Side-chain changes in a nanobody designed against a DUF3037 protein

The target, a DUF3037 domain-containing protein from the Terrabacteria group, or possibly one domain of it: MPDLHSFDYTIVRVVPRPERGECVNVGVILYSREANFLGGIVEPDWTRIAALDPTLDHDEIARQLQYLENVIAGEKSAGPIAQMPASKRFHWLSGPRSTVVQVSPMHSGLTDDPEASLRRLVKTMVKV

The starting binder, a 120-residue nanobody numbered sequentially rather than by an antibody scheme: QVQLVETGGGLVQAGGSLRLSCAASGNISSIDAMGWFRQAPGKQRELVAAILINGRTNYADSVKGRFTISRDNTKGSVYLQMNSLKPEDTAVYYCAADDFGGGSYNFDYWGRGTQVTVSS

Computed backbone of the complex, before any changes:
Amino acid sequence: MPDLHSFDYTIVRVVPRPERGECVNVGVILYSREANFLGGIVEPDWTRIAALDPTLDHDEIARQLQYLENVIAGEKSAGPIAQMPASKRFHWLSGPRSTVVQVSPMHSGLTDDPEASLRRLVKTMVKV
Amino acid sequence: QVQLVETGGGLVQAGGSLRLSCAASGNISSIDAMGWFRQAPGKQRELVAAILINGRTNYADSVKGRFTISRDNTKGSVYLQMNSLKPEDTAVYYCAADDFGGGSYNFDYWGRGTQVTVSS
Repeated sequence: MPDLHSFDYTIVRVVPRPERGECVNVGVILYSREANFLGGIVEPDWTRIAALDPTLDHDEIARQLQYLENVIAGEKSAGPIAQMPASKRFHWLSGPRSTVVQVSPMHSGLTDDPEASLRRLVKTMVKV
Repeated sequence: QVQLVETGGGLVQAGGSLRLSCAASGNISSIDAMGWFRQAPGKQRELVAAILINGRTNYADSVKGRFTISRDNTKGSVYLQMNSLKPEDTAVYYCAADDFGGGSYNFDYWGRGTQVTVSS
């Protein structure tokens, strides 16, 4: 029987005006120290993002999302954050930001299979 | 729909013991996972111990051998026996429960927390 692991996750969001409380979920980042797993799936729906706020800079959002994916993957060419150990990368990824790309509060759970849990969370929290 | 209430926190000297209790009420029939998290000032919240309805458990490495989680499935209660307490165990302890999900146990419900302070 696979080991039961704890995990934490955050939802990646596009938040044009945080004071209005409106956002579009665009991804999930999941970390389990016990399973030695840091992963993420970023799947922006550009039609929903544009419907939320058509004045948003598509290319800037796309660049920010790509940077997050590079940090999740530990891509060394993405700079010093991406070169950190997974625990520190997740701490940075789950922290507050002052850009339109933000994350939800951290959530926690248990899993036998972190990759499967990540895909399930994307299906339930990101896809329509 | 589910309310969780922690009891049993307090001040204790290093090497001592405490027993935390958590009672669930409301629509508790959907709970599979229950557990304890803790958060010290300036630190991230961390899982301490968790237990499924079928008895499977998870413990943080820092508490293995010292803490024991148990539950009463008929009452919807979960307990944490904390032995050999250390100052680094000082934190607010939170009870948490899921709202059933086959294969993943996402903690959706949280108590208000109970303070545990371990003095040297």

The site centres on the target strand from His107 to Thr111. Around it lie the target's N-terminal residues Met1 to Tyr9, Glu34, His91 and a helix bearing Ser117, Arg120 and Leu121. The binder's CDR3 pairs with the strand, backbone to backbone, through Tyr105 and Phe107. Its CDR2 meets the N-terminal end, and framework residues reach target Ser6, His91 and Ser108. All structures and binding outcomes here are computed, and none has been measured. Each design is built on and compared with the baseline, the best design up to that point.

For binding to the target, p.Asn106Leu is predicted to be beneficial. The binder's Asn106, in CDR3, only grazes target Phe7, Tyr9 and their neighbours, whereas leucine rests against the Phe7 ring. A nonpolar side chain probably suits this aromatic surface better than an amide does. Binder Leu47 loses its contact with target Ser6, but the design becomes the baseline.

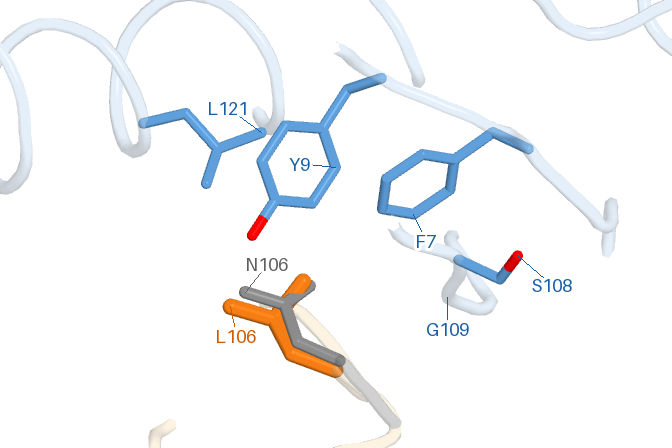
The p.Asn106Leu change near target Phe7, Tyr9 and Leu121, with the old side chain in gray, the new one in orange and target residues in blue. The close-ups each come from a single predicted structure, whose polar contacts are dashed; the text goes by what most predictions agree on, which may be fewer bonds.

With p.Ala33Arg + p.Tyr59Ser + p.Phe107Ile, modelled binding drops steeply, and the binder can no longer be placed reliably. In the baseline, binder Ala33 (CDR1) and Tyr59 (CDR2) are peripheral, while Phe107 covers target Ser108 to Leu110 and hydrogen-bonds to the Ser108 backbone. Losing that ring or putting a long, charged arginine near target Leu110 could be responsible, but the changes cannot be separated.

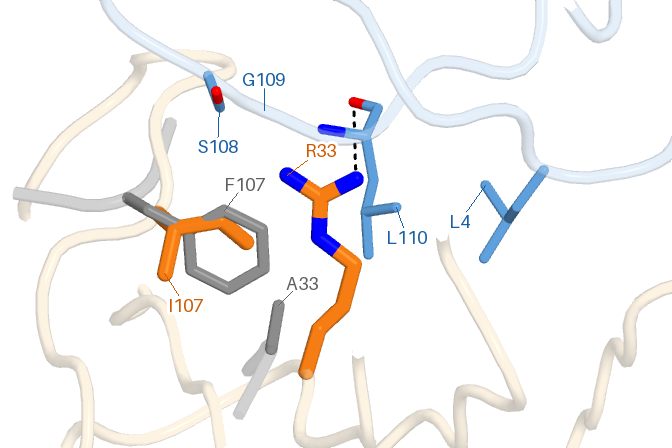
The p.Phe107Ile and p.Ala33Arg changes with target Leu4, Ser108, Gly109 and Leu110.

Engineered into the baseline, p.Asn58Tyr + p.Asp98Ala + p.Gly102Ala tightens predicted binding. In CDR2, tyrosine keeps the asparagine's hydrogen bond to target Glu34 and gives up the one to the Leu4 backbone, laying its ring against Leu4, Glu34 and Leu110. In CDR3, Ala102 trades a backbone hydrogen bond to target Arg120 for packing against Arg120 and Leu121, while position 98 has no lasting contact before or after. Binder Leu47 gains contacts with target Ser6 and Leu110, and binder Arg56 loses its salt bridge to Asp112. No single change can be credited, and all three enter the baseline.

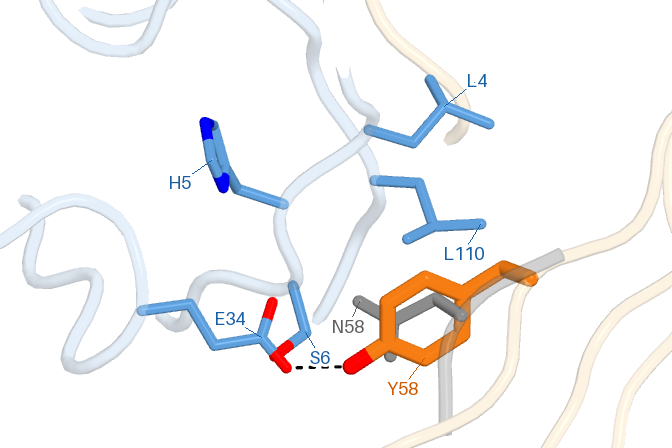
The p.Asn58Tyr change among target Leu4, His5, Ser6, Glu34 and Leu110.

The change p.Ser104Phe is inconsequential for computed binding. Binder Ser104, in CDR3, lies against target Phe7 and Thr111, and phenylalanine extends that reach to Ser117 and Leu121. Meanwhile binder Arg56, Tyr58 and Ala102 each lose some packing, which may cancel the gain. Serine stays.

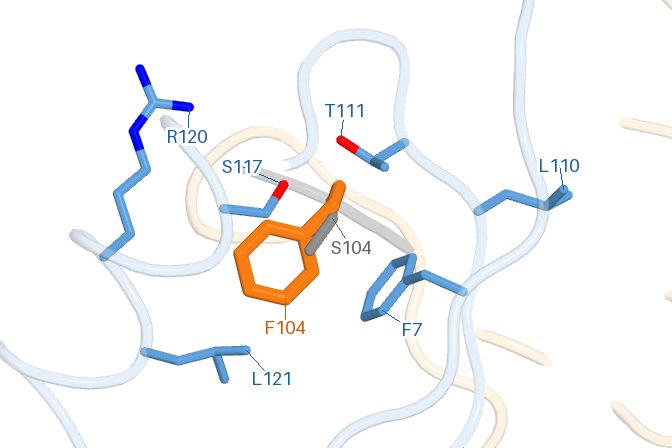
The p.Ser104Phe change with target Phe7, Thr111, Ser117 and Leu121.

When p.Ala102Leu + p.Tyr105Ser + p.Leu106Trp is tried, predicted binding falls sharply and no dependable complex emerges. These CDR3 changes enlarge the side chains facing target Arg120, Leu121 and Phe7, and remove the ring lying on target Leu110. Crowding, lost packing or both are plausible, and the baseline stands.

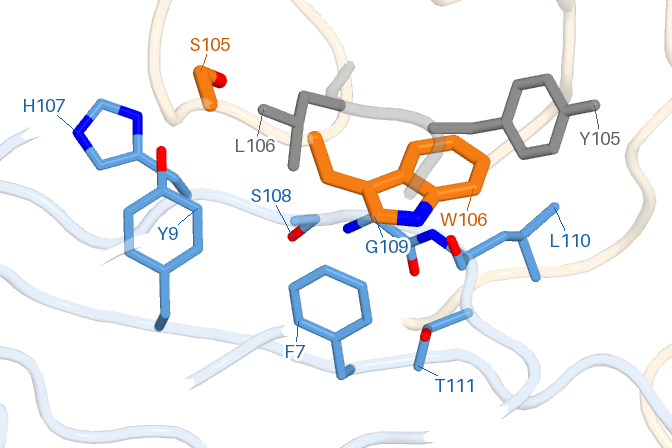
The p.Leu106Trp and p.Tyr105Ser changes, laid onto the baseline's pose, beside target Phe7, Tyr9 and His107 to Thr111.

Introduced alone, p.Ala102Gly preserves modelled binding. The binder loses the methyl group's contact with target Arg120 and Leu121 but recovers the backbone hydrogen bond to Arg120. The exchange looks even, which suggests that Ala102 contributed little to the earlier three-change gain. The baseline keeps alanine.

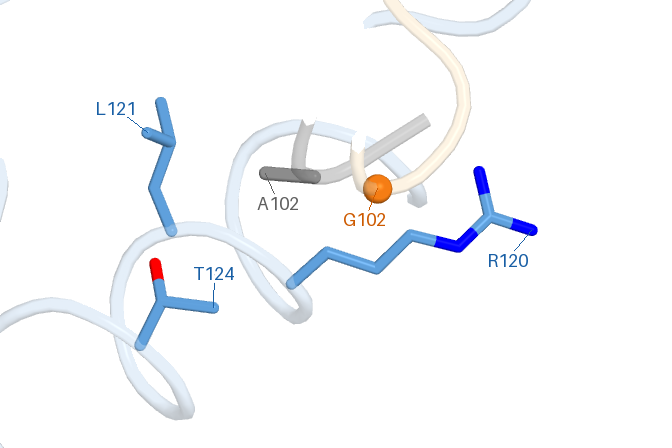
The p.Ala102Gly change near target Arg120, Leu121 and Thr124.

For binding to the target, p.Tyr105Met is computed to be harmful. Methionine retains the backbone pairing with target Leu110 but not the tyrosine's side-chain contact with it, and binder Ser104 comes away from target Thr111. A flat, rigid ring apparently covers the leucine better than a flexible chain does, so tyrosine stays.

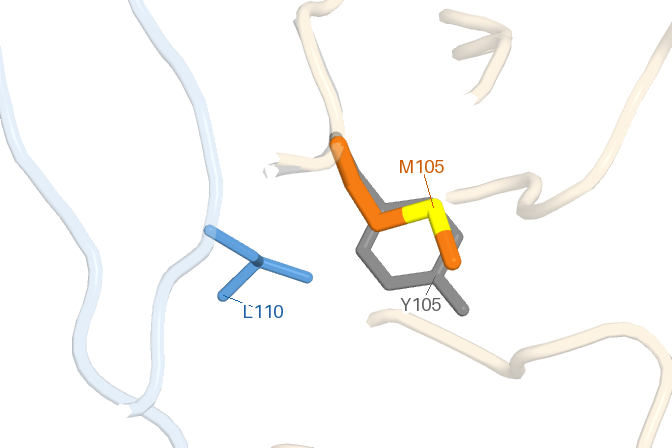
The p.Tyr105Met change beside target Leu110.

With p.Ala50Ile + p.Tyr58Phe + p.Phe107Tyr, predicted binding drops heavily, leaving no trustworthy placement of the binder. The design adds bulk at CDR2 position 50, near target Leu110, and removes the hydroxyl with which binder Tyr58 can bond to target Glu34. It also adds a hydroxyl to the ring covering the target strand. Any of these could matter, and none is kept.

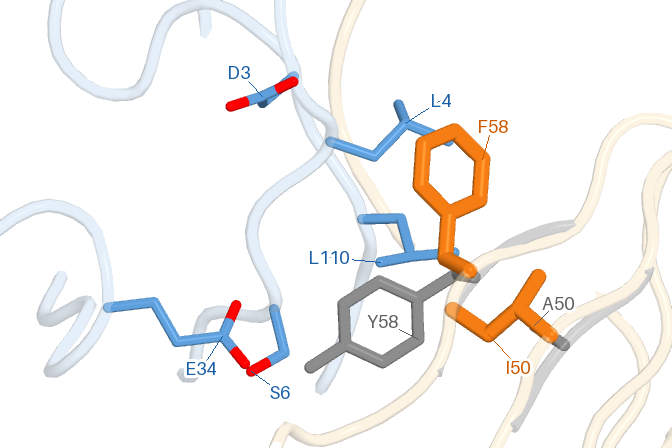
The p.Tyr58Phe and p.Ala50Ile changes, laid onto the baseline's pose, with target Asp3, Leu4, Ser6, Glu34 and Leu110.

Built into the baseline, p.Leu52Phe greatly loosens modelled binding. Binder Leu52, in CDR2, only brushes target Leu4 and Leu110, and phenylalanine presses against both. However, binder Tyr58 loses target Leu4 and binder Ala102 loses target Leu121. The larger ring may win its contacts by displacing its neighbours, although these losses alone hardly explain so large a fall.

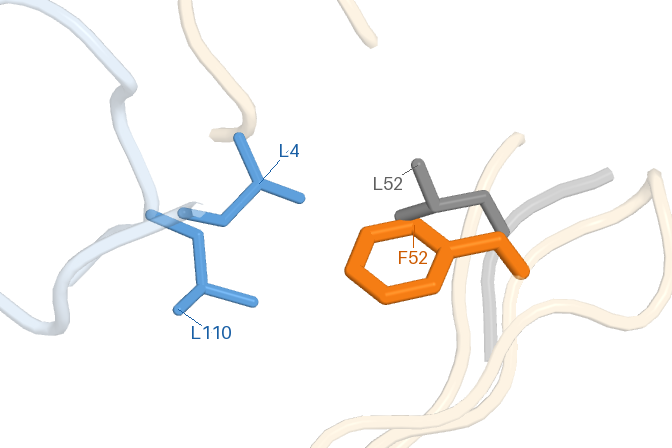
The p.Leu52Phe change with target Leu4 and Leu110.

The model finds p.Arg56Leu harmful to binding. Binder Arg56, in CDR2, runs along target Met1 and Leu4 and hydrogen-bonds to the Pro2 backbone. Leucine keeps only the Met1 contact, and binder Tyr58 also slips off Leu4. This end of the target seems to suit a long side chain with a hydrogen-bond donor at its tip, and arginine remains.

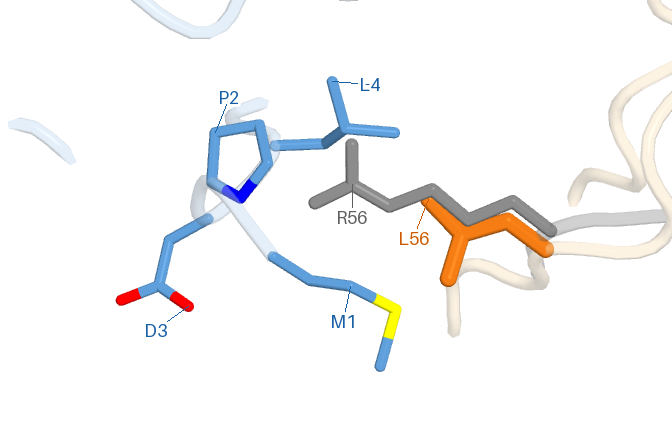
The p.Arg56Leu change along target Met1, Pro2, Asp3 and Leu4.

When p.Tyr58Asp is tried, computed binding drops markedly. The ring's packing and hydrogen bond give way to a negative charge close to target Glu34, and binder Leu47 and Arg56 lose contact with target Leu110 and Met1, respectively. Repulsion between the carboxylates probably compounds the loss of the ring.

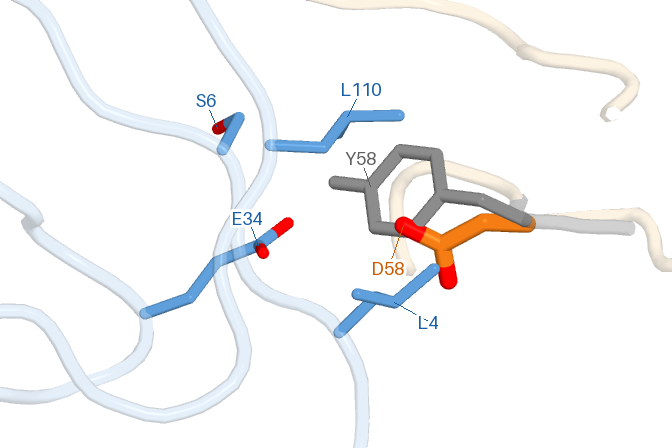
The p.Tyr58Asp change with target Leu4, Ser6, Glu34 and Leu110.

Engineered into the baseline, p.Leu106Gly severely loosens predicted binding. Glycine leaves target Phe7 behind and merely skims Ser108 and Gly109. Binder Ser104 also loses Phe7, and Ala102 loses the target helix. New contacts, including a salt bridge from binder Arg56 to target Asp112, do not compensate. As with asparagine, the likely shortcoming is a lack of nonpolar contact with Phe7, and glycine may also make CDR3 too flexible.

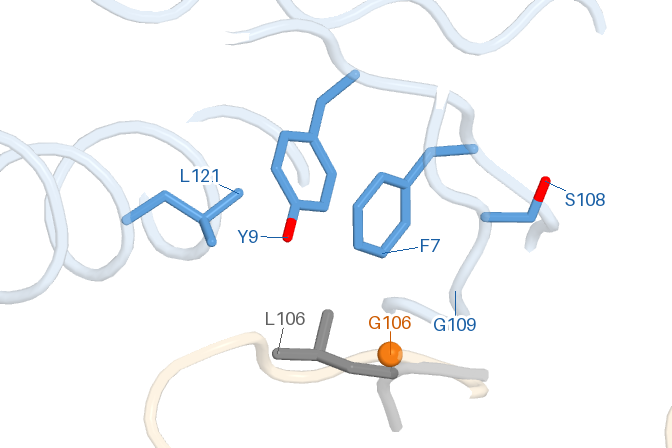
The p.Leu106Gly change near target Phe7, Tyr9, Ser108, Gly109 and Leu121.

For binding to the target, p.Ala50Pro is predicted to be very harmful. Proline makes firmer contact with target Leu110 than alanine does, but binder Tyr58 loses its hydrogen bond to target Glu34 and its packing against Glu34 and Leu110. Proline restricts the backbone and lacks an amide hydrogen, so it may distort the part of CDR2 that positions the tyrosine.

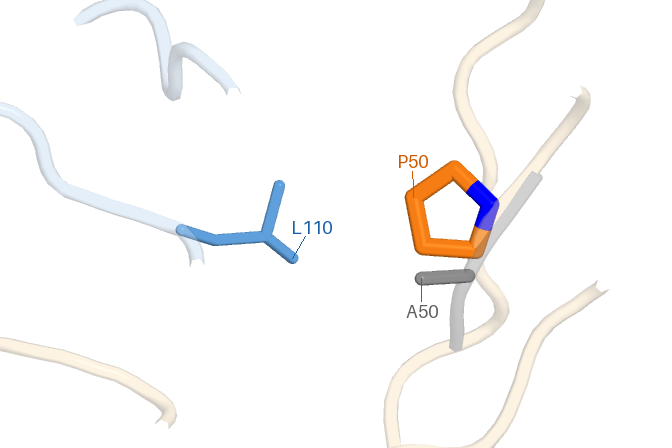
The p.Ala50Pro change beside target Leu110.

With p.Gly103Thr, modelled binding holds steady. Binder Gly103, in CDR3, has only glancing contacts, whereas threonine makes a backbone hydrogen bond to target Thr111 and leans on Ala116 and Arg120. Binder Ala102 loses target Leu121. As at positions 102 and 104, more contact with the helix brings no clear benefit, and glycine stays.

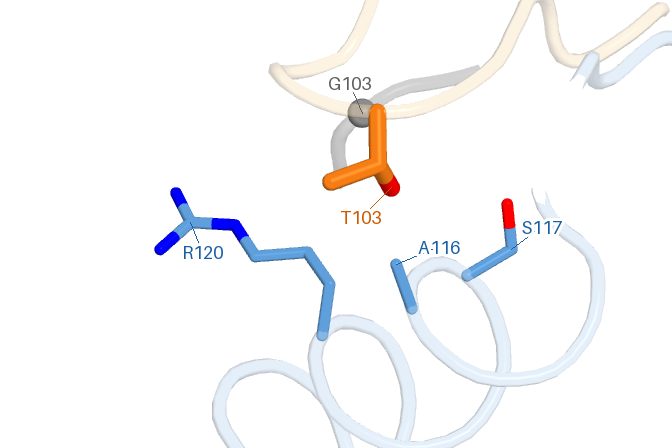
The p.Gly103Thr change with target Ala116, Ser117 and Arg120.

Added to the baseline, p.Asp99Glu tightens predicted binding. Neither acid at this CDR3 position makes a persistent contact with the target. Binder Ser104 gains a hydrogen bond to target Ser117 and loses its contact with Thr111. The longer side chain may adjust the loop's shape, but the contacts do not establish a cause. This design becomes the baseline.

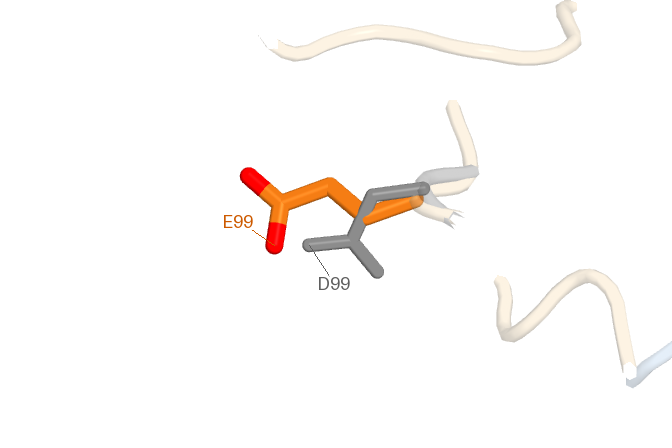
The p.Asp99Glu change, with no target residue close enough to be drawn.

For computed binding, p.Tyr58Leu is harmful. Leucine still reaches target Leu4 but loses Leu110 and all contact with Glu34, while binder Leu47, Arg56 and Ala102 give up some packing. The penalty is milder than aspartate's against the previous baseline, consistent with leucine keeping some nonpolar contact and avoiding repulsion. Tyrosine stays.

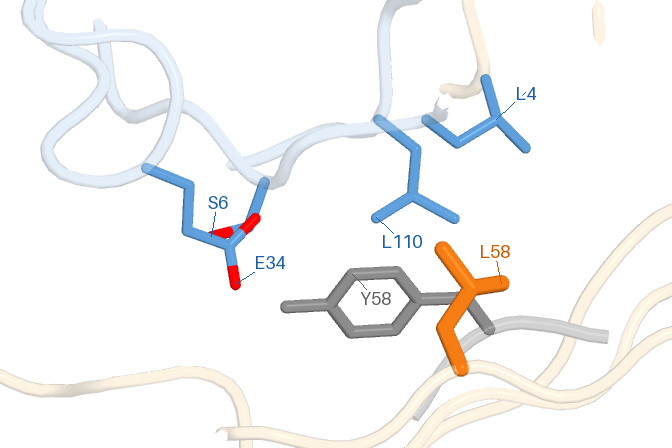
The p.Tyr58Leu change with target Leu4, Ser6, Glu34 and Leu110.

The best design overall carries p.Asn58Tyr + p.Asp98Ala + p.Asp99Glu + p.Gly102Ala + p.Asn106Leu. It is predicted to bind far better than the starting nanobody, with a confidently modelled interface.

Its sequence: QVQLVETGGGLVQAGGSLRLSCAASGNISSIDAMGWFRQAPGKQRELVAAILINGRTYYADSVKGRFTISRDNTKGSVYLQMNSLKPEDTAVYYCAAAEFGAGSYLFDYWGRGTQVTVSS

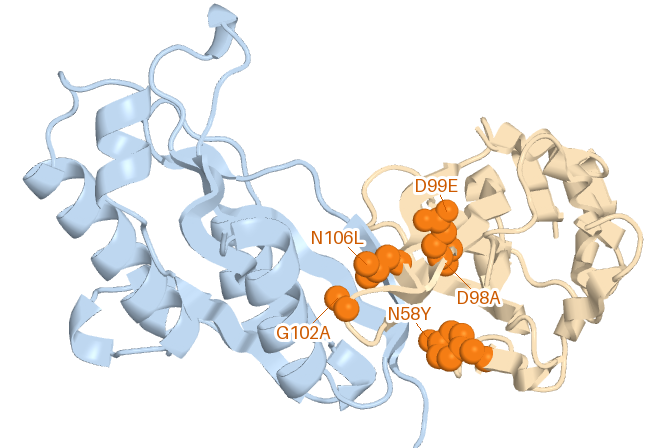
The whole final complex, with the target in pale blue, the binder in pale orange and the side chains that differ from the start as orange spheres.

The predictions favor a binder that pairs its CDR3 backbone with target Ser108 and Leu110 and surrounds Leu110 with rings. In this nanobody that means tyrosine at 105 and phenylalanine at 107, although 107 is never changed alone. Binder position 106 is best served by a nonpolar side chain such as leucine against target Phe7. At 58, tyrosine offers both a ring for target Leu4 and Leu110 and a hydrogen bond to Glu34, and at 56, arginine reaches the target's Pro2 backbone. Framework Phe37, Gln44, Arg45 and Leu47 complete the interface but are untested.

Binder positions 102 to 104, facing the target helix, tolerate the single changes tried without gaining from them. Glutamate is favored over aspartate at 99, apparently indirectly. The predictions argue against a negative charge near target Glu34, glycine at binder position 106, proline at 50 and a bulky ring at 52. The last two show that a new contact can come with weaker predicted binding when neighbouring residues lose theirs.